The target is an RNA-binding S4 domain-containing protein from Bacillota, possibly a single domain of it.

Target sequence: MRLDKFLQVSRLIRRRTVAQEFCQSGKIRQNGRVSKPGARVNPGDVLEIDFGWKVTRVRVLTVEHLGTEKMYEELTSS

Starting antibody Fv, with heavy (H:) and light (L:) chains each numbered sequentially and target residues cited without a prefix: VH: EVQLVESGGGLVQPGGSLRLSCAASEFTFSDYAMSWVRQAPGKGLEWVSVIWITGSTNYADSVKGRFTISRDNSKNTLYLQMNSLRAEDTGVYYCARHKDPRLEYWGQGTLVTVSS VL: DIQMTQSPSSLSASVGDRVTITCQASQDVIIYLNWYQQKPGKAPKLLIFDDTKLQTGVPSRFSASGSGTDFTFTISSLQPEDIATYYCHQYSLISMTFGQGTRLEIK

Co-folded model of the target and the binder:
Amino acid sequence: MRLDKFLQVSRLIRRRTVAQEFCQSGKIRQNGRVSKPGARVNPGDVLEIDFGWKVTRVRVLTVEHLGTEKMYEELTSS
Amino acid sequence: EVQLVESGGGLVQPGGSLRLSCAASEFTFSDYAMSWVRQAPGKGLEWVSVIWITGSTNYADSVKGRFTISRDNSKNTLYLQMNSLRAEDTGVYYCARHKDPRLEYWGQGTLVTVSS
Amino acid sequence: DIQMTQSPSSLSASVGDRVTITCQASQDVIIYLNWYQQKPGKAPKLLIFDDTKLQTGVPSRFSASGSGTDFTFTISSLQPEDIATYYCHQYSLISMTFGQGTRLEIK
């Protein structure tokens, strides 16, 4: 699944056009590296999202949207 | 309760400089993004600048290259350095604390008047 | 910067009326849209954040809707204490901009 689509369907970023802007602006790190909107997302990936007012770190649990299950778990920063 | 107190406003001539301060208390200052918002007399609100928790900054087009936002987390203080001031910069300047993108808490404002 | 065009610029309505204010963005890159109330001589007060969510302590007569470039703010039944100027405020990655404001008066 594309990174920009994953961000939208997981509800990390509500709109796909906004998710694309985050990626293009260098606001998303995937496994420690700045990523692009078309990057493939896999279970186990660590995403770091710079919202400006906070930085959110998550581990991808699944790329299959199953309705009620969260597609990621939040990581506590250390 | 969250407190934000602006200071440093005053009368300045066009082309002059002024530095505003915003003293913050009753919260962990370094955890929050901060903005300056201004309001000309009888006019609407205009966002001026933001400093994010990462230290990165953004500016309104009307102030880019003339104003610099900064913070000193050890002093719980937000700053706005204003250079090359113009008459259109006249107004009340508020500091405001972000909670997510919200400007949830606002100071009382400090008046800046740019006049010959 | 993204321009926010707010309509109307001023509005007169009676107590109990439904009041509607709109904002239109110049570009479809807005991440969040918020609504603020400002009474004369006071700092602005947040009413609605993240497009539709009410801030704590805000009465349920206030609501908002919209997405993309077109946003609407509604007071379902106008009260005397709602005399104020209302602003939309957009957040995007590079800037934040306010609408020009709507002055609301009671007839």

All structures and changes in binding described here are a computational model's predictions, not measurements.

## Trial 1: Glycine in CDR-H3

Substituting H:proline 101 to glycine is expected to reduce affinity. The proline packs against the target's Trp53, whereas the variant cannot be placed on the target with confidence. Glycine removes both a nonpolar surface and a restraint on the backbone, either of which may matter here. The starting design remains the running best.

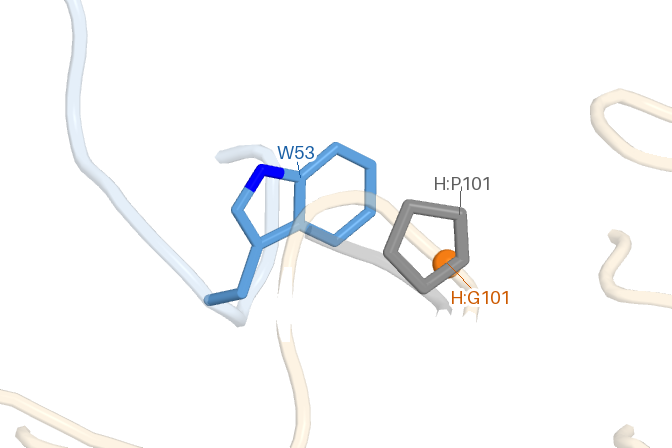
H:proline 101 to glycine, overlaid on the earlier pose beside Trp53, with the old side chain gray, the new one orange and target residues blue. Dashes in these pictures mark polar contacts in a single prediction; some don't hold up in repeat predictions, and the text doesn't count them.

## Trial 2: CDR-H3, CDR-L1 and CDR-L3

Combining H:proline 101 to glycine, L:isoleucine 30 to tyrosine, L:tyrosine 32 to glutamate and L:leucine 93 to isoleucine gives a variant that is less likely to bind, by the model. No reliable pose emerges. H:Pro101 and L:Tyr32 both lie against Trp53, and a charged glutamate is plausibly a poor neighbour for that indole, but the individual effects cannot be separated. Nothing is retained.

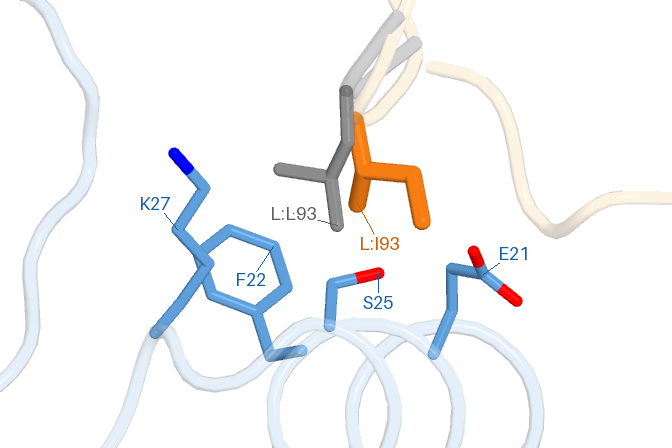
L:leucine 93 to isoleucine, overlaid on the earlier pose with Glu21, Phe22, Ser25 and Lys27.

## Trial 3: CDR-H2, CDR-H3 and CDR-L1

With H:threonine 54 to arginine, H:proline 101 to glycine and L:isoleucine 30 to tyrosine, the antibody is predicted to bind more tightly. The threonine only grazes Asp50 and Val55; the longer, cationic arginine forms a salt bridge with Glu48 and packs on Val55, both in target strands. L:Tyr30 turns a marginal contact into packing and hydrogen bonding with Arg15.

Elsewhere, L:Asp51 pairs with Arg15 and L:Ile31 shifts from Val18 to Trp53, while H:Asp100 leaves Trp53 and L:Tyr91 loses its hydrogen bond to the Phe51 backbone. Since the glycine is unfavourable alone and hardly reaches Trp53, the gain probably comes from the arginine, the tyrosine or both. All three enter the running best.

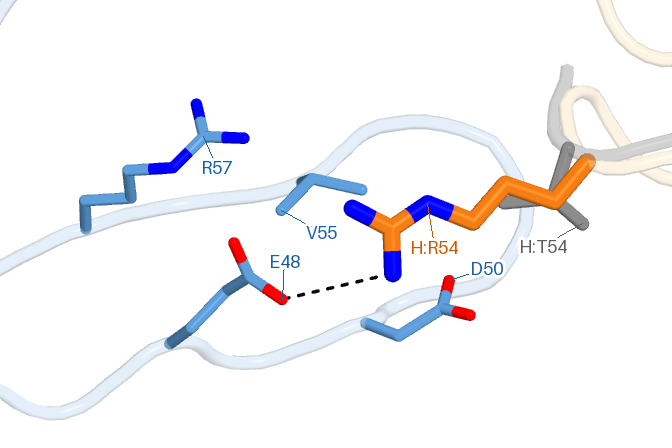
H:threonine 54 to arginine, with Glu48, Asp50, Val55 and Arg57.

## Trial 4: Histidine in CDR-L3

The substitution of L:isoleucine 94 to histidine is expected to enhance affinity. Isoleucine merely brushes Glu21, whereas histidine hydrogen-bonds to Ser25 on the same target helix, suggesting that this spot suits a polar side chain. L:Leu93 also settles against Glu21. Although Arg15 loses a hydrogen bond with L:Tyr30 and its salt bridge with L:Asp51, the balance favours histidine, which is carried forward.

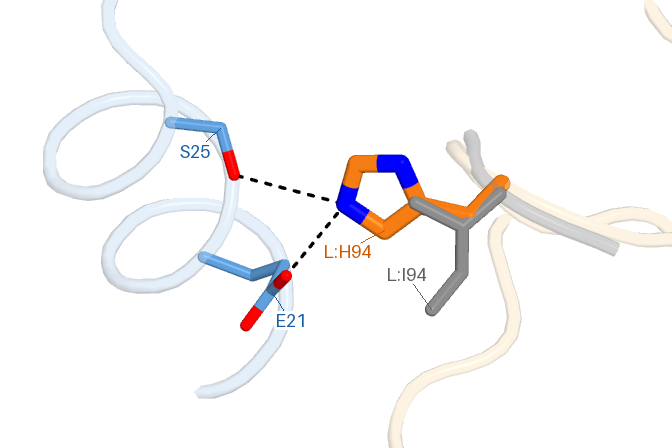
L:isoleucine 94 to histidine, with Glu21 and Ser25.

## Trial 5: CDR-H2, CDR-H3 and CDR-L1

A variant carrying H:tryptophan 52 to leucine, H:aspartate 100 to phenylalanine, L:aspartate 28 to serine and L:isoleucine 31 to aspartate is expected to be a much weaker binder. Its pose is uncertain. In the running best, H:Trp52 covers Gly52, H:Asp100 pairs with Lys54, L:Asp28 engages Arg15 and Thr17, and L:Ile31 rests on Phe22 and Trp53. Removing salt bridges while placing a charge against aromatic rings could explain the decline. The set is discarded.

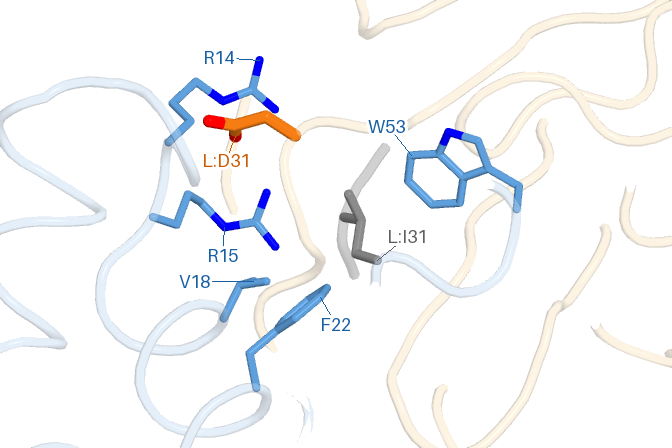
L:isoleucine 31 to aspartate, overlaid on the earlier pose with Arg14, Arg15, Val18, Phe22 and Trp53.

## Trial 6: Isoleucine in CDR-L3

On its own, L:leucine 93 to isoleucine leaves predicted affinity essentially unchanged. Both isomers pack against Glu21, Phe22 and Lys27, so the site appears indifferent to where the side chain branches. The running best keeps leucine.

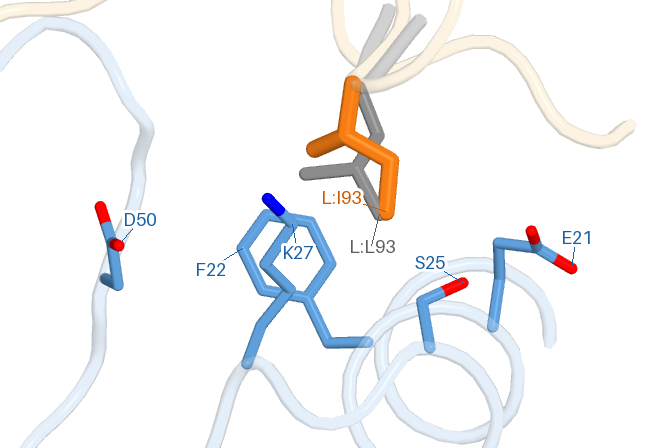
L:leucine 93 to isoleucine, with Glu21, Phe22, Ser25, Lys27 and Asp50.

## Trial 7: Lysine in CDR-H2

Changing H:arginine 54 to lysine yields an antibody predicted to bind more weakly. In the running best, arginine bridges to both Glu48 and Asp50 and lies against Val55, while lysine only packs on Asp50. Positive charge alone therefore seems insufficient; the reach and broad hydrogen-bonding edge of the guanidinium group probably matter. Arginine stays.

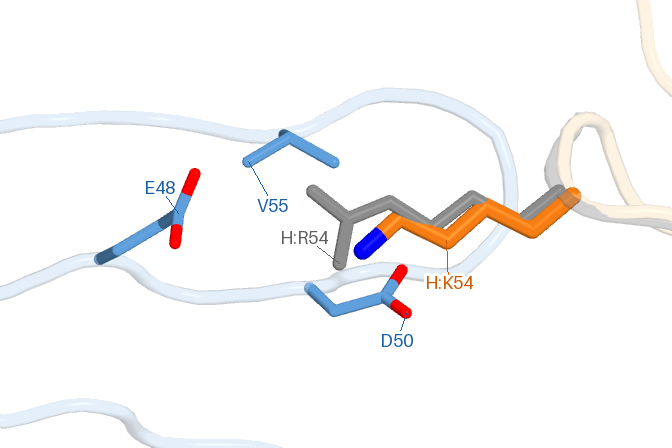
H:arginine 54 to lysine, with Glu48, Asp50 and Val55.

## Trial 8: Three aromatic residues and a glycine

Together, H:tryptophan 52 to threonine, H:glycine 101 to methionine, L:tyrosine 30 to glutamine and L:tyrosine 91 to histidine make the antibody far less likely to bind, by the model. The large rings being replaced pack against Gly52, Arg15 and Trp53, respectively. Smaller polar residues may cover these surfaces poorly, though without a dependable pose the cause remains open. The running best stands.

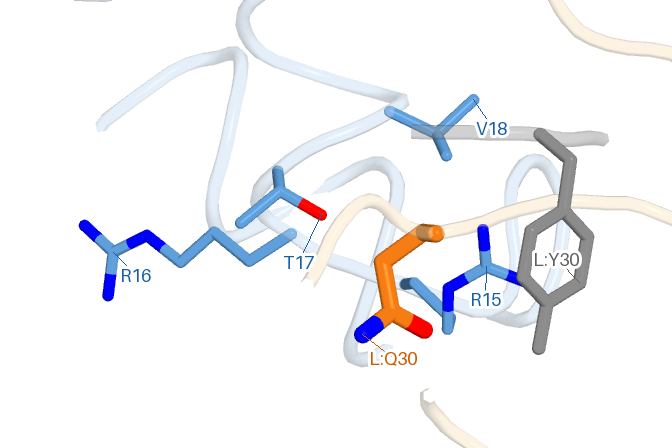
L:tyrosine 30 to glutamine, overlaid on the earlier pose with Arg15, Arg16, Thr17 and Val18.

## Trial 9: The three light-chain loops

The set of L:tyrosine 30 to glycine, L:isoleucine 31 to leucine, L:aspartate 51 to serine and L:tyrosine 91 to isoleucine is expected to reduce affinity sharply. The model finds no convincing arrangement. Glycine removes the ring that lies on Arg15, and serine removes a charge that pairs with Arg14, which plausibly loosens the hold on this basic loop. Altered packing on Phe22 and Trp53 may also contribute. None is adopted.

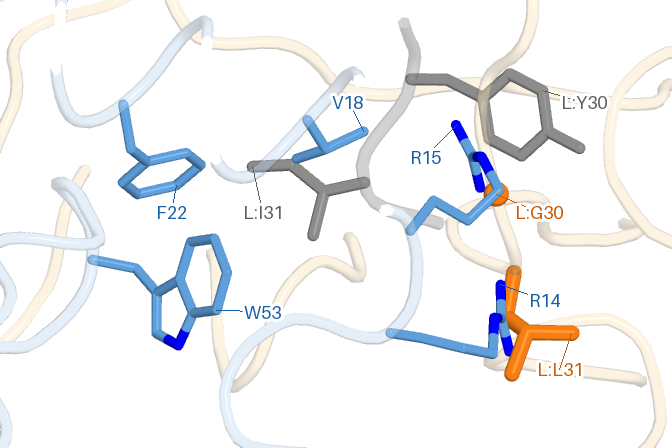
L:isoleucine 31 to leucine and L:tyrosine 30 to glycine, overlaid on the earlier pose with Arg14, Arg15, Val18, Phe22 and Trp53.

## Trial 10: CDR-H3, CDR-L1 and CDR-L3 again

After H:glycine 101 to asparagine, L:valine 29 to glutamine, L:isoleucine 31 to leucine and L:leucine 93 to lysine, the antibody is predicted to bind much more weakly. Its placement is again unreliable. The first two positions make only faint contact beforehand, whereas L:Ile31 and L:Leu93 both pack on Phe22. A lysine there would bring positive charge close to the target's Lys27, one possible liability. The variant is set aside.

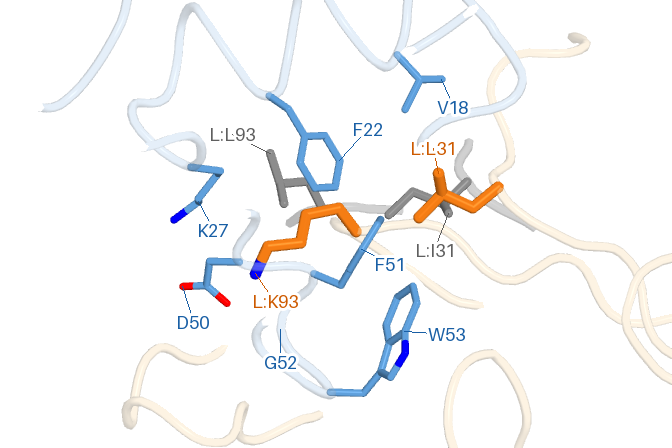
L:leucine 93 to lysine and L:isoleucine 31 to leucine, with Val18, Phe22, Lys27 and Trp53 among the target residues shown.

## Trial 11: Glutamates and isoleucines

Introducing H:aspartate 100 to glutamate, L:tyrosine 30 to isoleucine, L:tyrosine 32 to glutamate and L:leucine 93 to isoleucine is expected to produce a far weaker binder. H:Glu100 trades the Lys54 salt bridge for packing on Trp53, L:Ile30 scarcely reaches Arg15, and L:Glu32 has no persistent contact where tyrosine lay on Trp53. L:Ile31 also slips from Trp53 to Val18, and a restored hydrogen bond from L:Tyr91 to Phe51 does not compensate. Because L:Ile93 is neutral alone, the cost probably lies among the other substitutions. The running best is unchanged.

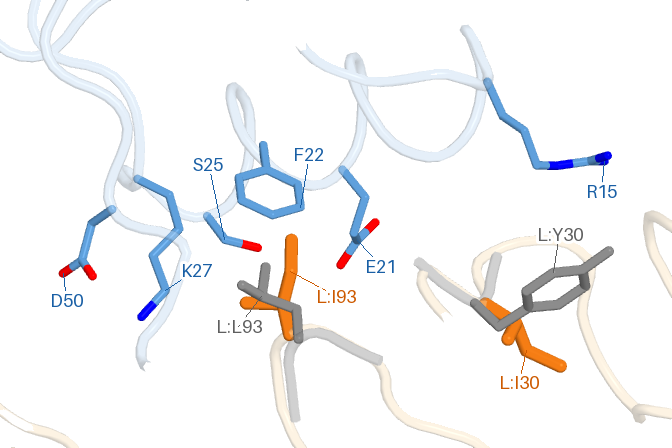
L:leucine 93 to isoleucine and L:tyrosine 30 to isoleucine, with Arg15, Glu21, Phe22, Ser25, Lys27 and Asp50.

## Trial 12: The light-chain loops again

The combination of L:valine 29 to asparagine, L:aspartate 51 to glutamate, L:tyrosine 91 to leucine and L:leucine 93 to isoleucine is more likely to bind, by the model. Asparagine hydrogen-bonds to Glu21, where valine offered only glancing contact with Arg15 and Val18. The longer glutamate pairs with Arg15 as well as Arg14, and L:Leu91 and L:Ile93 preserve their predecessors' packing. L:Tyr30 regains a hydrogen bond to Arg15, while L:Asp28 releases Arg15 and Thr17. The new polar contacts are plausible sources of the gain, although neither is tested alone. All four join the running best.

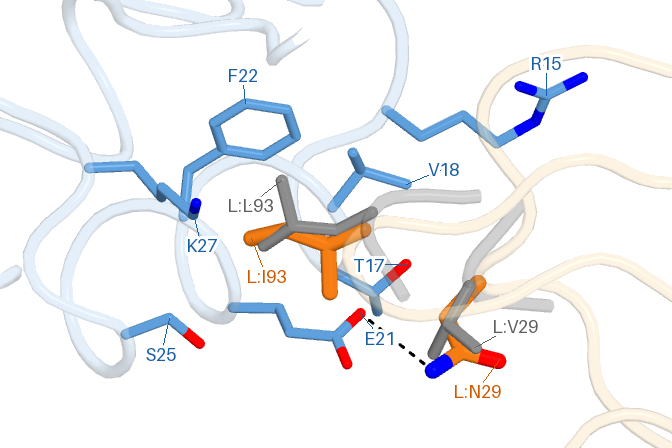
L:leucine 93 to isoleucine and L:valine 29 to asparagine, with Arg15, Val18, Glu21, Phe22 and Lys27 among the target residues shown.

## Trial 13: Serine in CDR-H3

The single substitution of H:arginine 102 to serine is expected to give a stronger binder. Neither residue contacts the target consistently, so direct contacts do not explain the result. H:Asp100 returns to Trp53 as L:Ile31 leaves it, hinting at an indirect effect on the loop. Serine is kept.

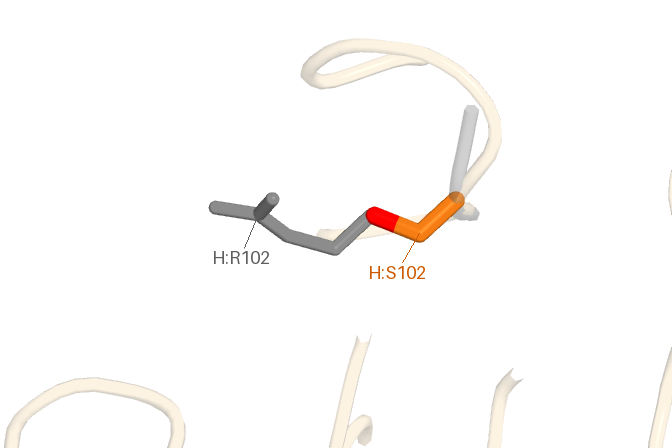
H:arginine 102 to serine, with no target residue near enough to be drawn.

## Trial 14: Three charged positions

Taken together, H:arginine 54 to leucine, H:aspartate 100 to phenylalanine and L:aspartate 50 to leucine are expected to reduce affinity greatly. H:Leu54 packs on Arg29, Asp50 and Val55 but cannot pair with Glu48, and L:Leu50 gives up the Arg14 salt bridge. H:Phe100 stays against Trp53, yet H:Ala33 and H:Trp52 move off it, and H:Ile53 loses its backbone hydrogen bond to Gly52. New nonpolar contacts apparently cannot replace these specific pairings. The running best is retained.

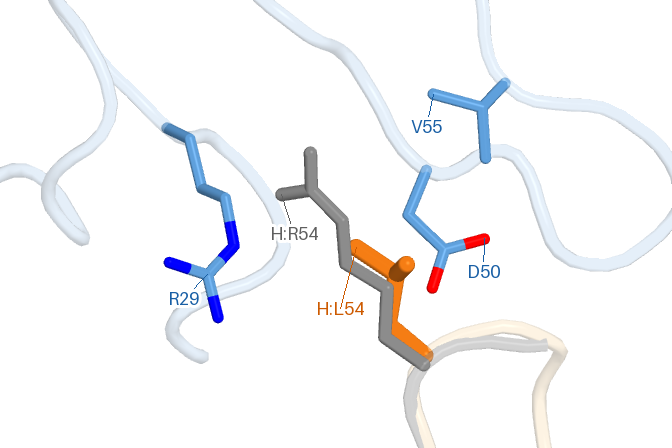
H:arginine 54 to leucine, with the old binder overlaid on the new pose beside Arg29, Asp50 and Val55.

## Trial 15: CDR-L1 and CDR-L2

Making L:asparagine 29 to isoleucine, L:isoleucine 31 to glutamate, L:tyrosine 32 to arginine and L:aspartate 50 to glutamate leaves an antibody predicted to bind far more weakly. The new residues at 29, 31 and 50 lose hold of Glu21, Phe22 and Arg14, respectively, even though the last keeps its charge. L:Arg32 still packs on Trp53, but H:Trp52 and H:Asp100 no longer do, and L:Tyr30 exchanges an Arg15 hydrogen bond for packing on Val18 and Phe22. The losses are too widespread to assign, and no substitution is kept.

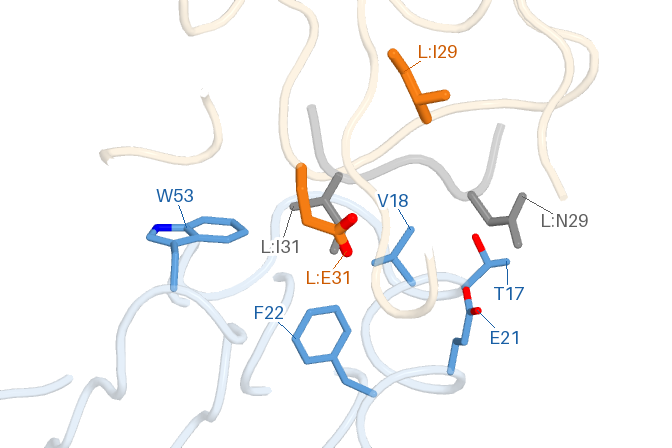
L:isoleucine 31 to glutamate and L:asparagine 29 to isoleucine, with Thr17, Val18, Glu21, Phe22 and Trp53.

## Trial 16: Phenylalanine in CDR-L1

Substituting L:isoleucine 31 to phenylalanine makes the antibody much less likely to bind, by the model. The ring extends beyond Phe22 to Ile13, Val18, Phe51 and Trp53, but the hydrogen bonds of L:Asn29 and L:His94 disappear, as does H:Asp100's packing on Trp53. The added bulk seems to displace the surrounding loops, so broader local contact costs the interface as a whole. Isoleucine remains.

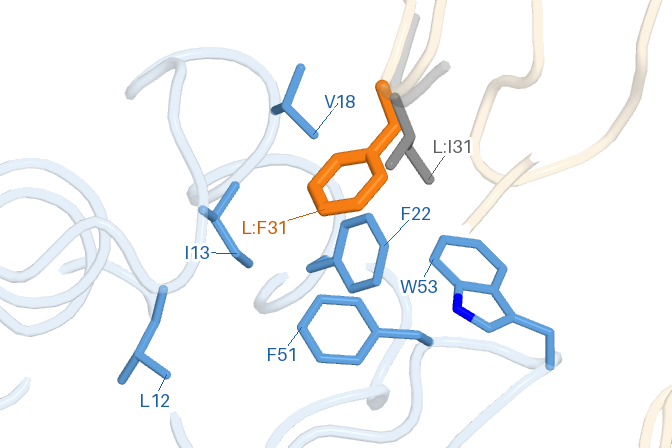
L:isoleucine 31 to phenylalanine, with Leu12, Ile13, Val18, Phe22, Phe51 and Trp53.

## The resulting design and the target's preferences

The overall best design comes from trial 13. It carries H:Arg54, H:Gly101, H:Ser102, L:Asn29, L:Tyr30, L:Glu51, L:Leu91, L:Ile93 and L:His94, has a confidently modelled interface, and is predicted to bind far more tightly than the starting antibody.

Final sequence: VH: EVQLVESGGGLVQPGGSLRLSCAASEFTFSDYAMSWVRQAPGKGLEWVSVIWIRGSTNYADSVKGRFTISRDNSKNTLYLQMNSLRAEDTGVYYCARHKDGSLEYWGQGTLVTVSS VL: DIQMTQSPSSLSASVGDRVTITCQASQDNYIYLNWYQQKPGKAPKLLIFDETKLQTGVPSRFSASGSGTDFTFTISSLQPEDIATYYCHQLSIHSMTFGQGTRLEIK

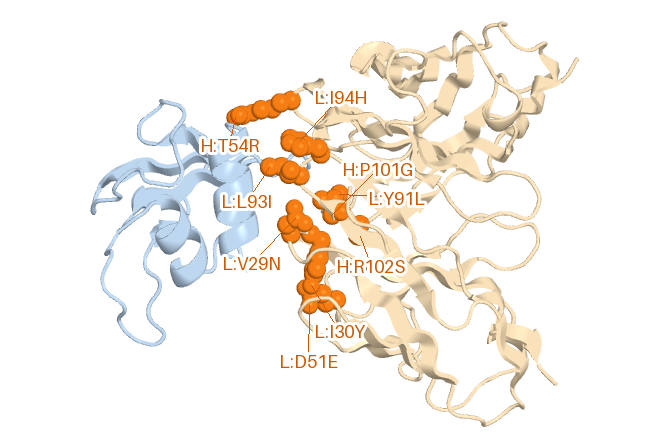
The whole final complex, with the target pale blue, the binder pale orange and side chains that differ from the start as orange spheres.

The predictions favour enclosing the target's Trp53 with mostly nonpolar and aromatic residues: H:Ala33, H:Trp52, H:Ile53, L:Tyr32 and L:Leu91, joined by H:Asp100, with the H:Ile53 backbone bonded to Gly52. Beside it, Phe22 suits medium aliphatic side chains, namely isoleucine at L:31 and either leucine or isoleucine at L:93.

Around this core, they favour matched polar partners. Arginine at H:54 faces the acidic strand, while L:Asp50, L:Glu51 and L:Tyr30 hold Arg14 and Arg15. On the helix, L:Asn29 and L:His94 hydrogen-bond to Glu21 and Ser25. Away from direct contact, serine is preferred to arginine at H:102.

The clearest choices to avoid are phenylalanine at L:31, lysine at H:54 and glycine at H:101 without accompanying changes. On the less direct evidence of combined substitutions, the predictions also disfavour charged residues at L:31 and L:32 and exchanging salt bridges for hydrophobic contact.